Researcher: The target is a phosphoribosyltransferase domain-containing protein from Acidobacteriota, possibly just one domain of it. The site spans a helix and neighbouring strands and loops.

The target sequence is: MNERLVEIHSSGEIAGRVKTIAAEISEASRQKELTVLGILEDSFVFLSDLLRATDAPLRTAFLRYDHRALGGVQDLSFTTPLDLRGRDIVLVEGVLNTGVTQEYLMKQLESRGASRVRLCVLIDKTDERRTTVEPEWRGFETHEPYVVGYGLGFQERWRELPYLAKLAGGNEPRSHGAAEKKEDTWGDS

The starting design, a 64-residue minibinder, is: MNDEEWREFMKIVLDYLEEIKKEEDDEELDELIEMIKDYLENGNPLSEEFKNKLFHFLAKYDRQ

Backbone model:
């Protein structure tokens, strides 16, 4: 397995965006206390750095999409029971793709009484969007098919990188005949 | 979120699931598609169990 990474956002660039977003979140939380709802696992580095950079009181909760509590939607959405009534929620997400999943979750939170639900994403893949969801805050927009680093992984790799990188494309192109490969340095170049 | 907004959202979801179906052979996917069609065509409500299954399915595929 010979994947090659090409850095697209340096650790310094990321730190700058995180600082800016954290300041805005802090100001918003001073107006009305926010509940920051981190969506694991892809957001875990971004979420951690945001929280450590905020300078106003806020509440924190976590959600895993992959929670398998049979029979209960509420059990699948949260790590603990969460009273949402009257709360201002900020969802913190690693990657925003079609927006279908996030729009569904936002509708669910609103139906359970959240007064406001906003979205904060590390990577926004605007080309993939199918809904009208727009993040209030985003780290970076990308047109790359796959981004890793800074908490984003591929096959359990590269989440620990301090920067964001694209995977050099073209690996595993197709199951069938004669797929033409774009020039790609996936080999041991 | 009112019933009309929810109905429009389910049309978007259906279109997305049918796009996935072009590349996947999955009985759960087929079931989800049929339930949404039944809701849209016949007005039969979507259960909480269905909504849970849908959310897990979307979370599996709506990623890079």
């Amino acid at each position: 397995m010979n994947e090659r990474l090409v850095e697209i956002h340096s650790s310094g660039e990321i730190a700058g965006r995180v600082k800016t977003i954290a300041a805005e979140i802090s100001e918003a939380s001073r107006q009305k206390e926010l509940t920051v709802l981190g969506i694991l696992e892809d957001s875990f580095v971004f979420l951690s750095d945001l929280l450590r950079a905020t300078d106003a009181p806020l509440r924190t909760a976590f959600l895993r999409y992959d929670h398998r509590a049979l029979g209960g939607v509420q059990d699948l959405s949260f790590t603990t029971p969460l009273d949402l009534r009257g709360r201002d929620i900020v969802l913190v997400e690693g990657v925003l793709n079609t927006g279908v999943t996030q729009e569904y979750l936002m509708k669910q939170l609103e139906s359970r009484g959240a007064s406001r639900v906003r979205l904060c994403v590390l990577i926004d893949k605007t080309d993939e969007r199918r809904t009208t969801v727009e993040p209030e805050w985003r780290g970076f927009e990308t047109h790359e098919p796959y981004v890793v680093g800074y908490g984003l992984g591929f096959q359990e790799r590269w989440r620990e990188l301090p920067y964001l990188a694209k995977l050099a494309g073209g690996n595993e192109p197709r199951s069938h005949g004669a797929a033409e490969k774009k020039e790609d340095t996936w080999g041991d170049s | 979120m009112n019933d009309e907004e929810w109905r429009e959202f389910m049309k978007i979801v259906l279109d997305y699931l049918e796009e996935i179906k072009k590349e996947e052979d999955d009985e759960e996917l087929d079931e989800l598609i049929e339930m949404i069609k039944d809701y849209l065509e016949n007005g039969n409500p979507l259960s909480e169990e269905f909504k849970n299954k849908l959310f897990h399915f979307l979370a599996k595929y709506d990623r890079q």

Modeller: All structures and changes in binding here come from computation, not measurement. Each mutant is compared with the parent sequence, the best design so far, and swaps are always in the binder.

Researcher: Take I12E+N52V. I12, in helix 1, grazes target V100, R130 and T131, while N52, in helix 3, grazes target V73 and Y104.

Modeller: This is predicted to impair binding. V52 makes only faint contact, and E12 sits near target E103, so charge repulsion may contribute.

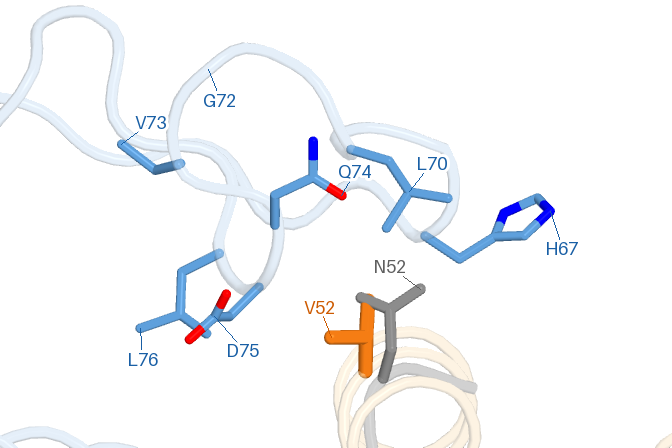
N52V near target Q74 and D75, with the old side chain gray, the new one orange and target residues blue. These views use one predicted model apiece and draw its polar contacts as dashes; a bond that most other predictions lack is treated as absent in the text.

Researcher: What about E19V+F55M+A59R? E19 forms a salt bridge with target R130. In helix 3, F55 lies against target Y65, T101 and Y104, and A59 against Y65.

Modeller: The mutant is predicted to impair binding severely. V19 cannot form the bridge, and M55 loses target T101. R59 pairs with target E41, but that apparently cannot offset the losses.

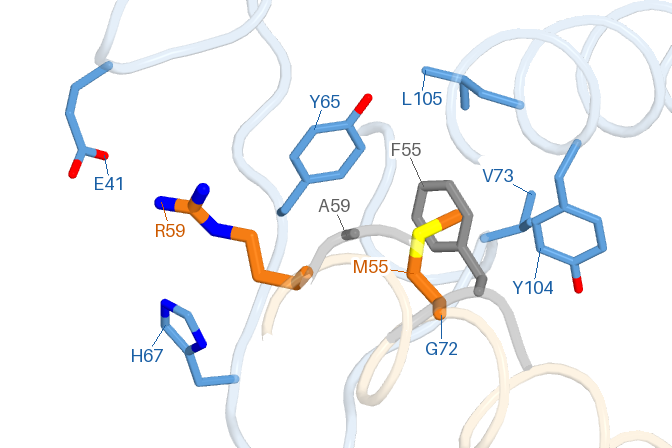
F55M and A59R with target E41, Y65 and Y104.

Researcher: And F9D+R63T? F9, in helix 1, rests on target V100, E103, Y104 and K107. Loop residue R63 brushes target N97.

Modeller: They are predicted to impair binding greatly, and the binder shifts. D9 bridges to target K107 but sits near the negative E103. Trading a broad hydrophobic contact for a charge is the likelier cause, since T63 still brushes N97.

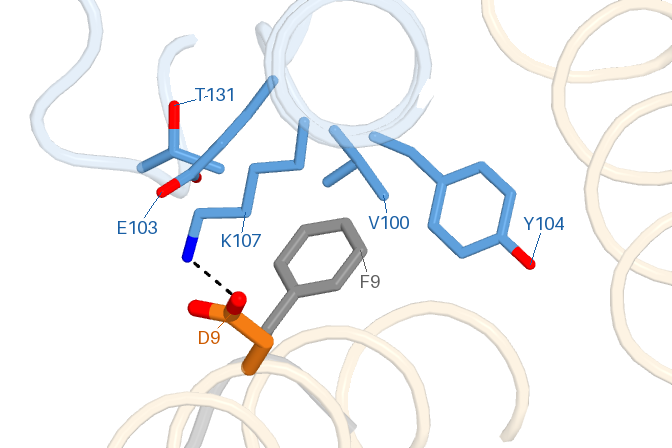
F9D beside target V100, E103, Y104 and K107.

Researcher: In W6D+D62F, helix 1 gives up a ring lying on target Y104 and K107. Loop residue D62 hydrogen-bonds to the backbone and side chains of target T98 and T101.

Modeller: Together they are predicted to impair binding heavily. D6 pairs with target K107 but leaves Y104. F62 meets target Y65 and Q102, yet its ring cannot replace the hydrogen bonds. Either loss could matter.

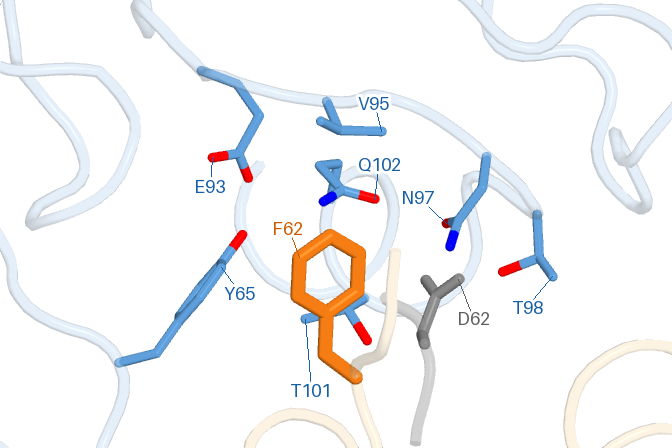
D62F among target Y65, T98, T101 and Q102.

Researcher: How does M1S+Y16F fare? The terminal M1 touches target K107, and Y16, in helix 1, covers target T98, V100 and R130.

Modeller: Predicted binding is essentially unchanged, so the parent sequence stays. S1 has no lasting contact, while F16 keeps the same partners. Neither the methionine nor the tyrosine hydroxyl seems necessary.

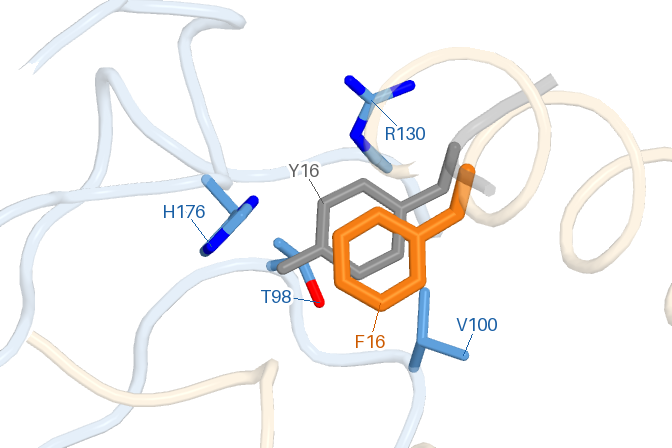
Y16F with target T98, V100 and R130.

Researcher: Consider E19D+H56I. E19 has its bridge to target R130, and H56, in helix 3, skims target D66, H67 and L76.

Modeller: This pair is predicted to improve binding and becomes the parent sequence. D19 keeps the bridge and also nestles against R130, while I56 just grazes target Y65. The shorter acid may fit the arginine better, though the swaps cannot be separated.

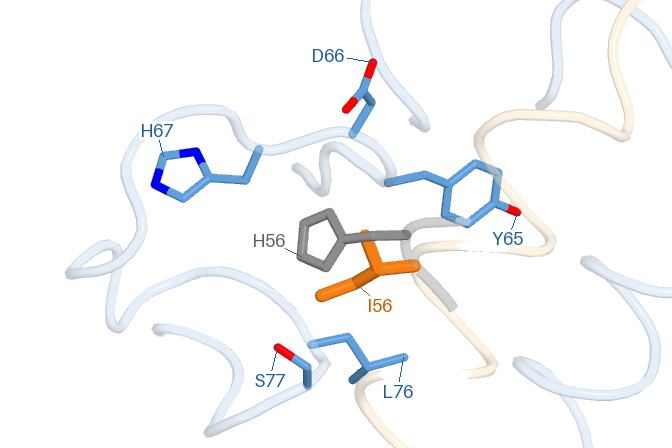
H56I near target Y65, D66, H67 and L76.

Researcher: What of F55Q+L58Y? F55 now contacts target Y65, L76, T101, Y104 and L105. L58, also in helix 3, sits on target V100.

Modeller: That is predicted to impair binding drastically, and no reliable placement of the binder emerges. Polar glutamine plausibly suits this hydrophobic patch poorly, and tyrosine may be too bulky at 58.

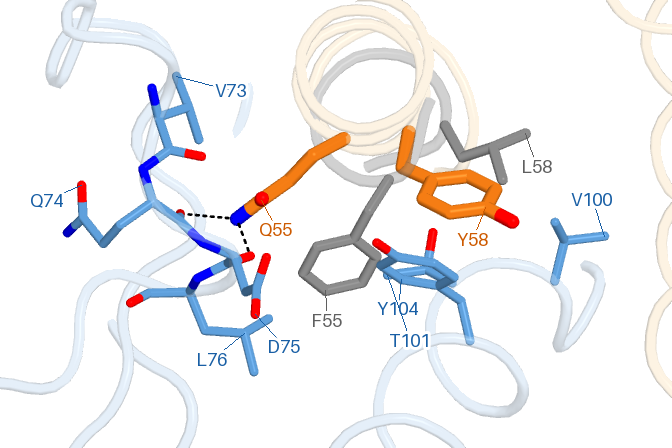
F55Q and L58Y with target L76, V100, T101 and Y104.

Researcher: And L58F+R63Y? L58 rests on target V100, and R63 lightly touches target D42 and N97.

Modeller: These are predicted to impair binding strongly. F58 retains V100, and Y63 only skims target D42 and Y146. The binder shifts and its Y16 loses V100, perhaps because the larger ring at 58 crowds that area.

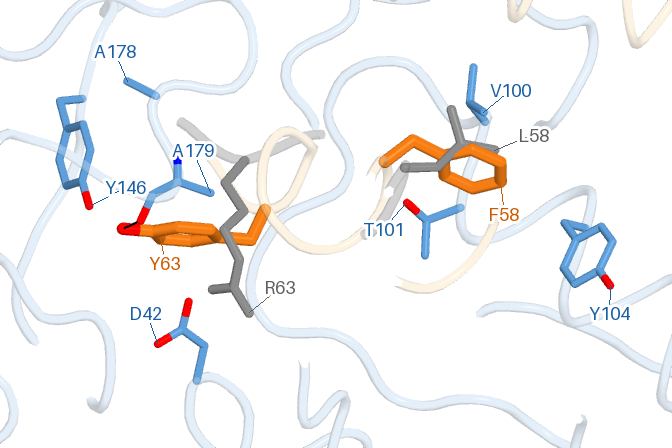
L58F and R63Y with target D42, V100 and Y146.

Researcher: F55Y+D62P alters the ring in the hydrophobic patch and the acid bonded to target T98 and T101.

Modeller: It is predicted to impair binding substantially. In a shifted pose, Y55 keeps only target L76 and Y104, and P62 merely brushes target N97. Proline cannot supply aspartate's hydrogen bonds, which may explain much of the decline.

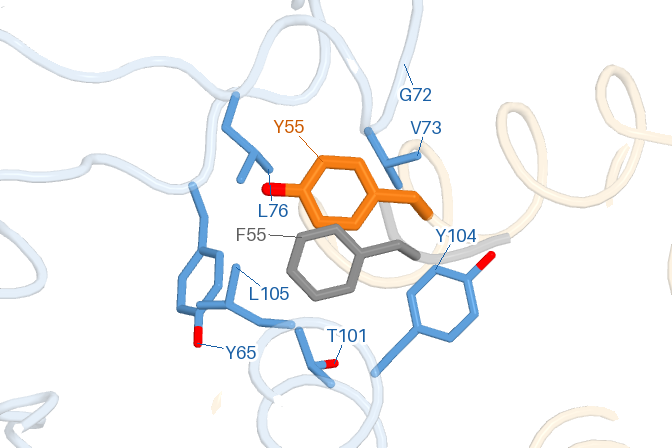
F55Y among target Y65, L76, Y104 and L105.

Researcher: What happens with I12L+F55L+D62G? I12 is marginal near target T131, F55 occupies the patch, and D62 holds the target threonines.

Modeller: The combination is predicted to impair binding severely, again moving the binder. L12 reaches T131, L55 meets target Y65, F78 and Y104, and G62 makes a backbone hydrogen bond to target N97. Losing the threonine bonds is a plausible cause, though not an isolated one.

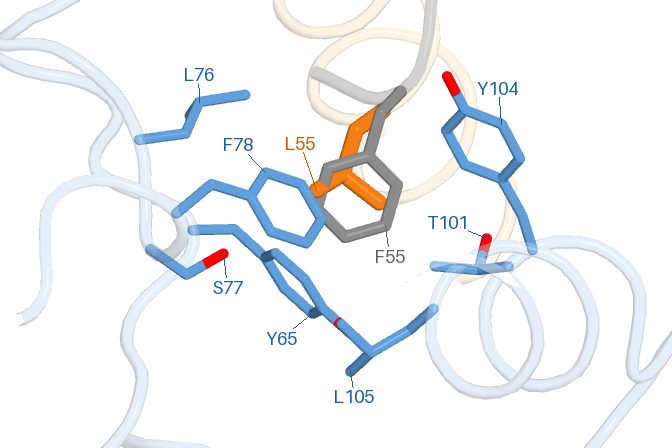
F55L with target Y65, F78 and Y104.

Researcher: In I56L+A59L, both old residues face target Y65, I56 faintly and A59 more closely.

Modeller: The mutant is predicted to impair binding. Both leucines reach target L76, but the pose changes and binder F55 loses target T101. Extra bulk at 59 may push helix 3 out of place.

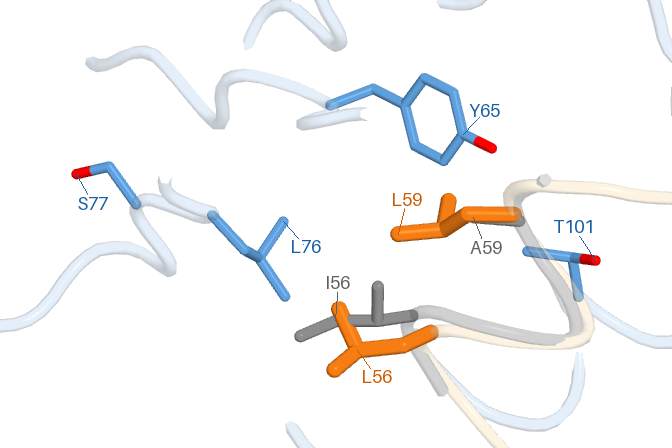
I56L and A59L beside target Y65 and L76.

Researcher: How about D15K+F55Y+L58E? D15, in helix 1, bridges to target R130, F55 sits in the patch, and L58 covers target V100.

Modeller: They are predicted to impair binding drastically, leaving no trustworthy pose. Lysine could repel the arginine, while glutamate and the added hydroxyl bring polarity to a hydrophobic surface.

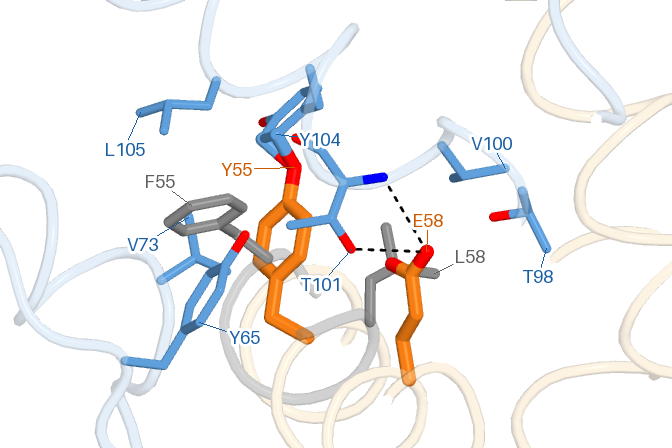
F55Y and L58E with target Y65, V100 and Y104.

Researcher: Take K22A+E24Y+F55L. K22, late in helix 1, and E24, in the following loop, have no lasting target contacts. F55 lies in the patch around target Y104.

Modeller: This is predicted to improve binding, and all these swaps enter the parent sequence. L55 keeps target Y65, L76, Y104 and L105. A22 grazes target K182, and Y24 lies against target K181. Binder E23 also gains a salt bridge to K181, and binder K21 a backbone hydrogen bond to K182.

Engaging this target loop near the C-terminus may explain the gain. Leucine can evidently serve at 55, which points suspicion toward D62G in the earlier mutant containing F55L.

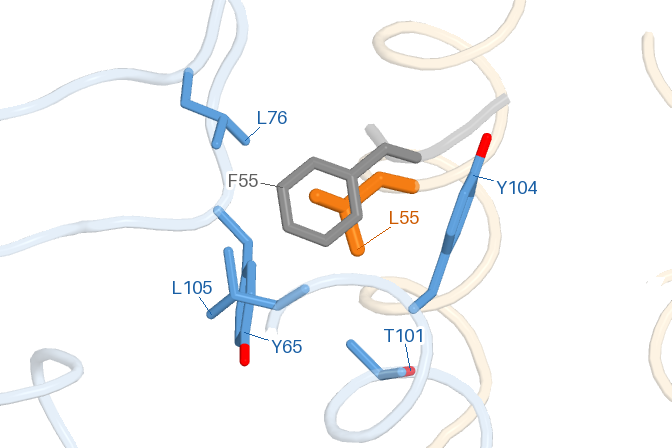
F55L with target Y65, L76, Y104 and L105.

Researcher: What about I12V+E23A? I12 skims target V100, R130 and T131. E23 bridges to target K181 and bonds backbone to backbone with K182.

Modeller: Predicted binding holds about level, and the parent sequence is retained. V12 keeps the faint contacts. A23 loses the salt bridge but preserves the backbone bond, suggesting that the bridge is dispensable.

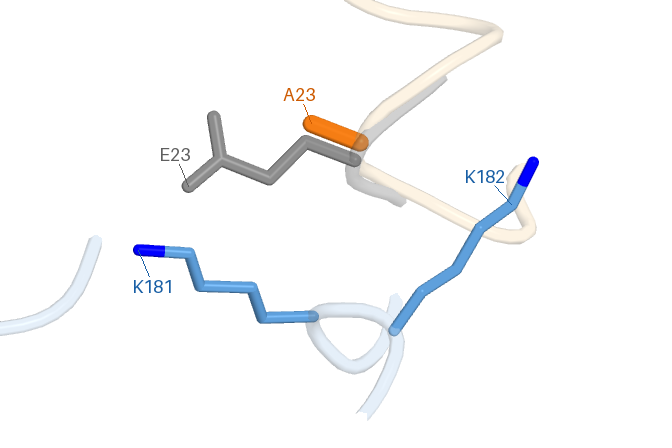
E23A beside target K181 and K182.

Researcher: And M1Y+K53S? M1 touches target K107, while K53, in helix 3, has no stable partner.

Modeller: The pair is predicted to impair binding. Y1 lies on target Y104 and K107, and S53 brushes target Q74. Binder W6 and F9 both lose K107, so the new ring may compete with them.

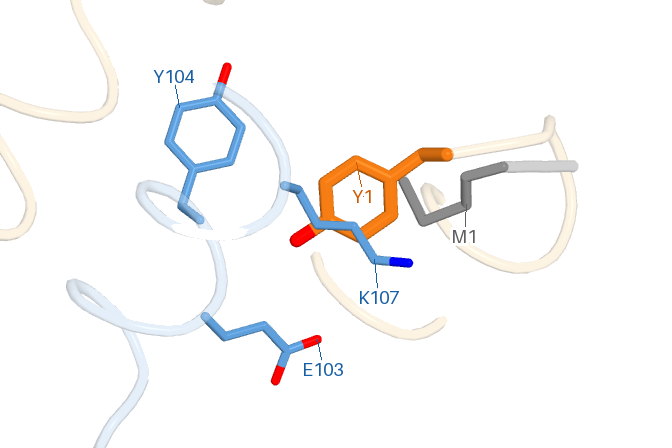
M1Y near target Y104 and K107, with the old binder laid onto the new pose.

Researcher: Consider W6F+E23A+D26R. W6 covers target Y104 and K107, E23 pairs with target K181, and loop residue D26 touches target A179.

Modeller: These are predicted to impair binding. F6 hardly reaches Y104, A23 keeps its backbone bond, and R26 finds no steady partner. Binder K21 and D25 lose backbone bonds to the target loop. As E23A is tolerated alongside I12V, the smaller ring or the reversed charge seems more responsible.

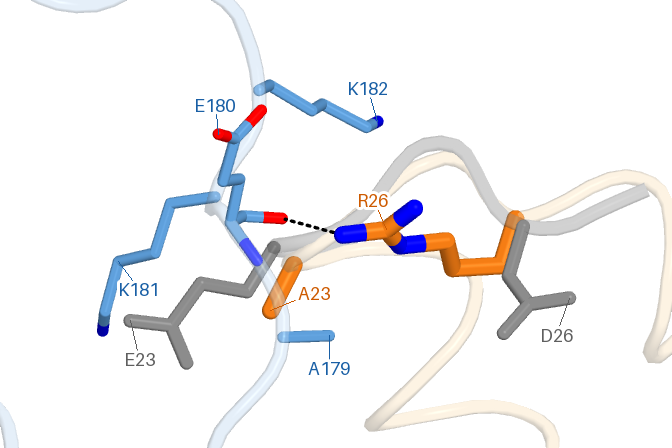
E23A and D26R with target A179, K181 and K182.

Researcher: What of Y61L+Q64E? Y61, in helix 3, rests on target A178 and hydrogen-bonds to the backbone of A179. The terminal Q64 touches target Y146 and hydrogen-bonds to target K125 and the V147 backbone.

Modeller: They are predicted to impair binding greatly. Neither new residue keeps a stable contact, and the binder shifts. Leucine lacks the hydroxyl and glutamate lacks the amide hydrogen-bond donor, so either could weaken the attachment.

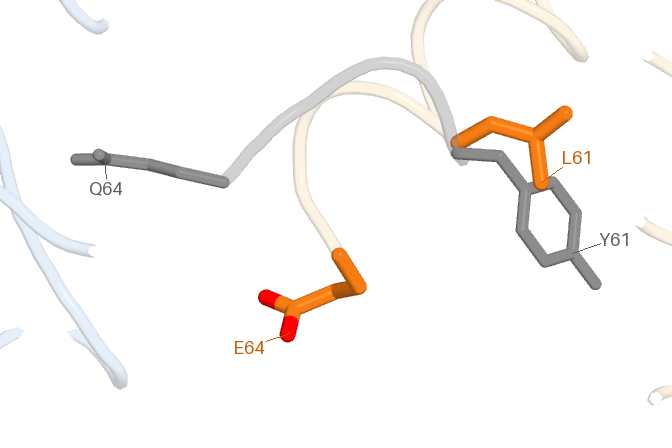
Y61L and Q64E, with the old binder laid onto the new pose and no target residue close enough to draw.

Researcher: Which design comes out best overall?

Modeller: The one carrying E19D+K22A+E24Y+F55L+H56I. It is predicted to improve binding over the start, with a confidently modelled interface.

Its sequence is: MNDEEWREFMKIVLDYLEDIKAEYDDEELDELIEMIKDYLENGNPLSEEFKNKLLIFLAKYDRQ

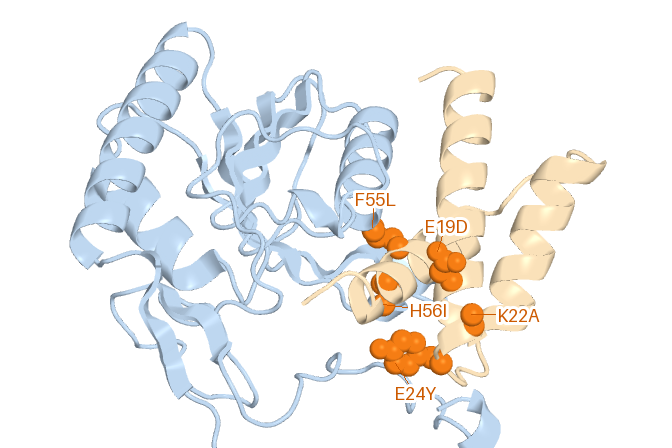
The final complex, with the target pale blue, the binder pale orange and side chains that differ from the start as orange spheres.

Researcher: So what does this target want from a binder?

Modeller: The predictions favor hydrophobic cover around target V100 and Y104, from binder W6 and F9, an aromatic ring at 16, leucine at 55 and 58, and a small A59 against target Y65. They favor acids at binder 15 and 19 near target R130, and hydrogen bonds from D62 to target T98 and T101. Binder Y61, Q64 and the stretch from 21 to 26, including Y24, add contacts with target loops.

Most of this is inferred from combined swaps. With that caution, the predictions argue against polar or charged groups on the hydrophobic face, extra bulk at binder 58 and 59, and giving up the hydrogen-bonding side chains at 61, 62 and 64.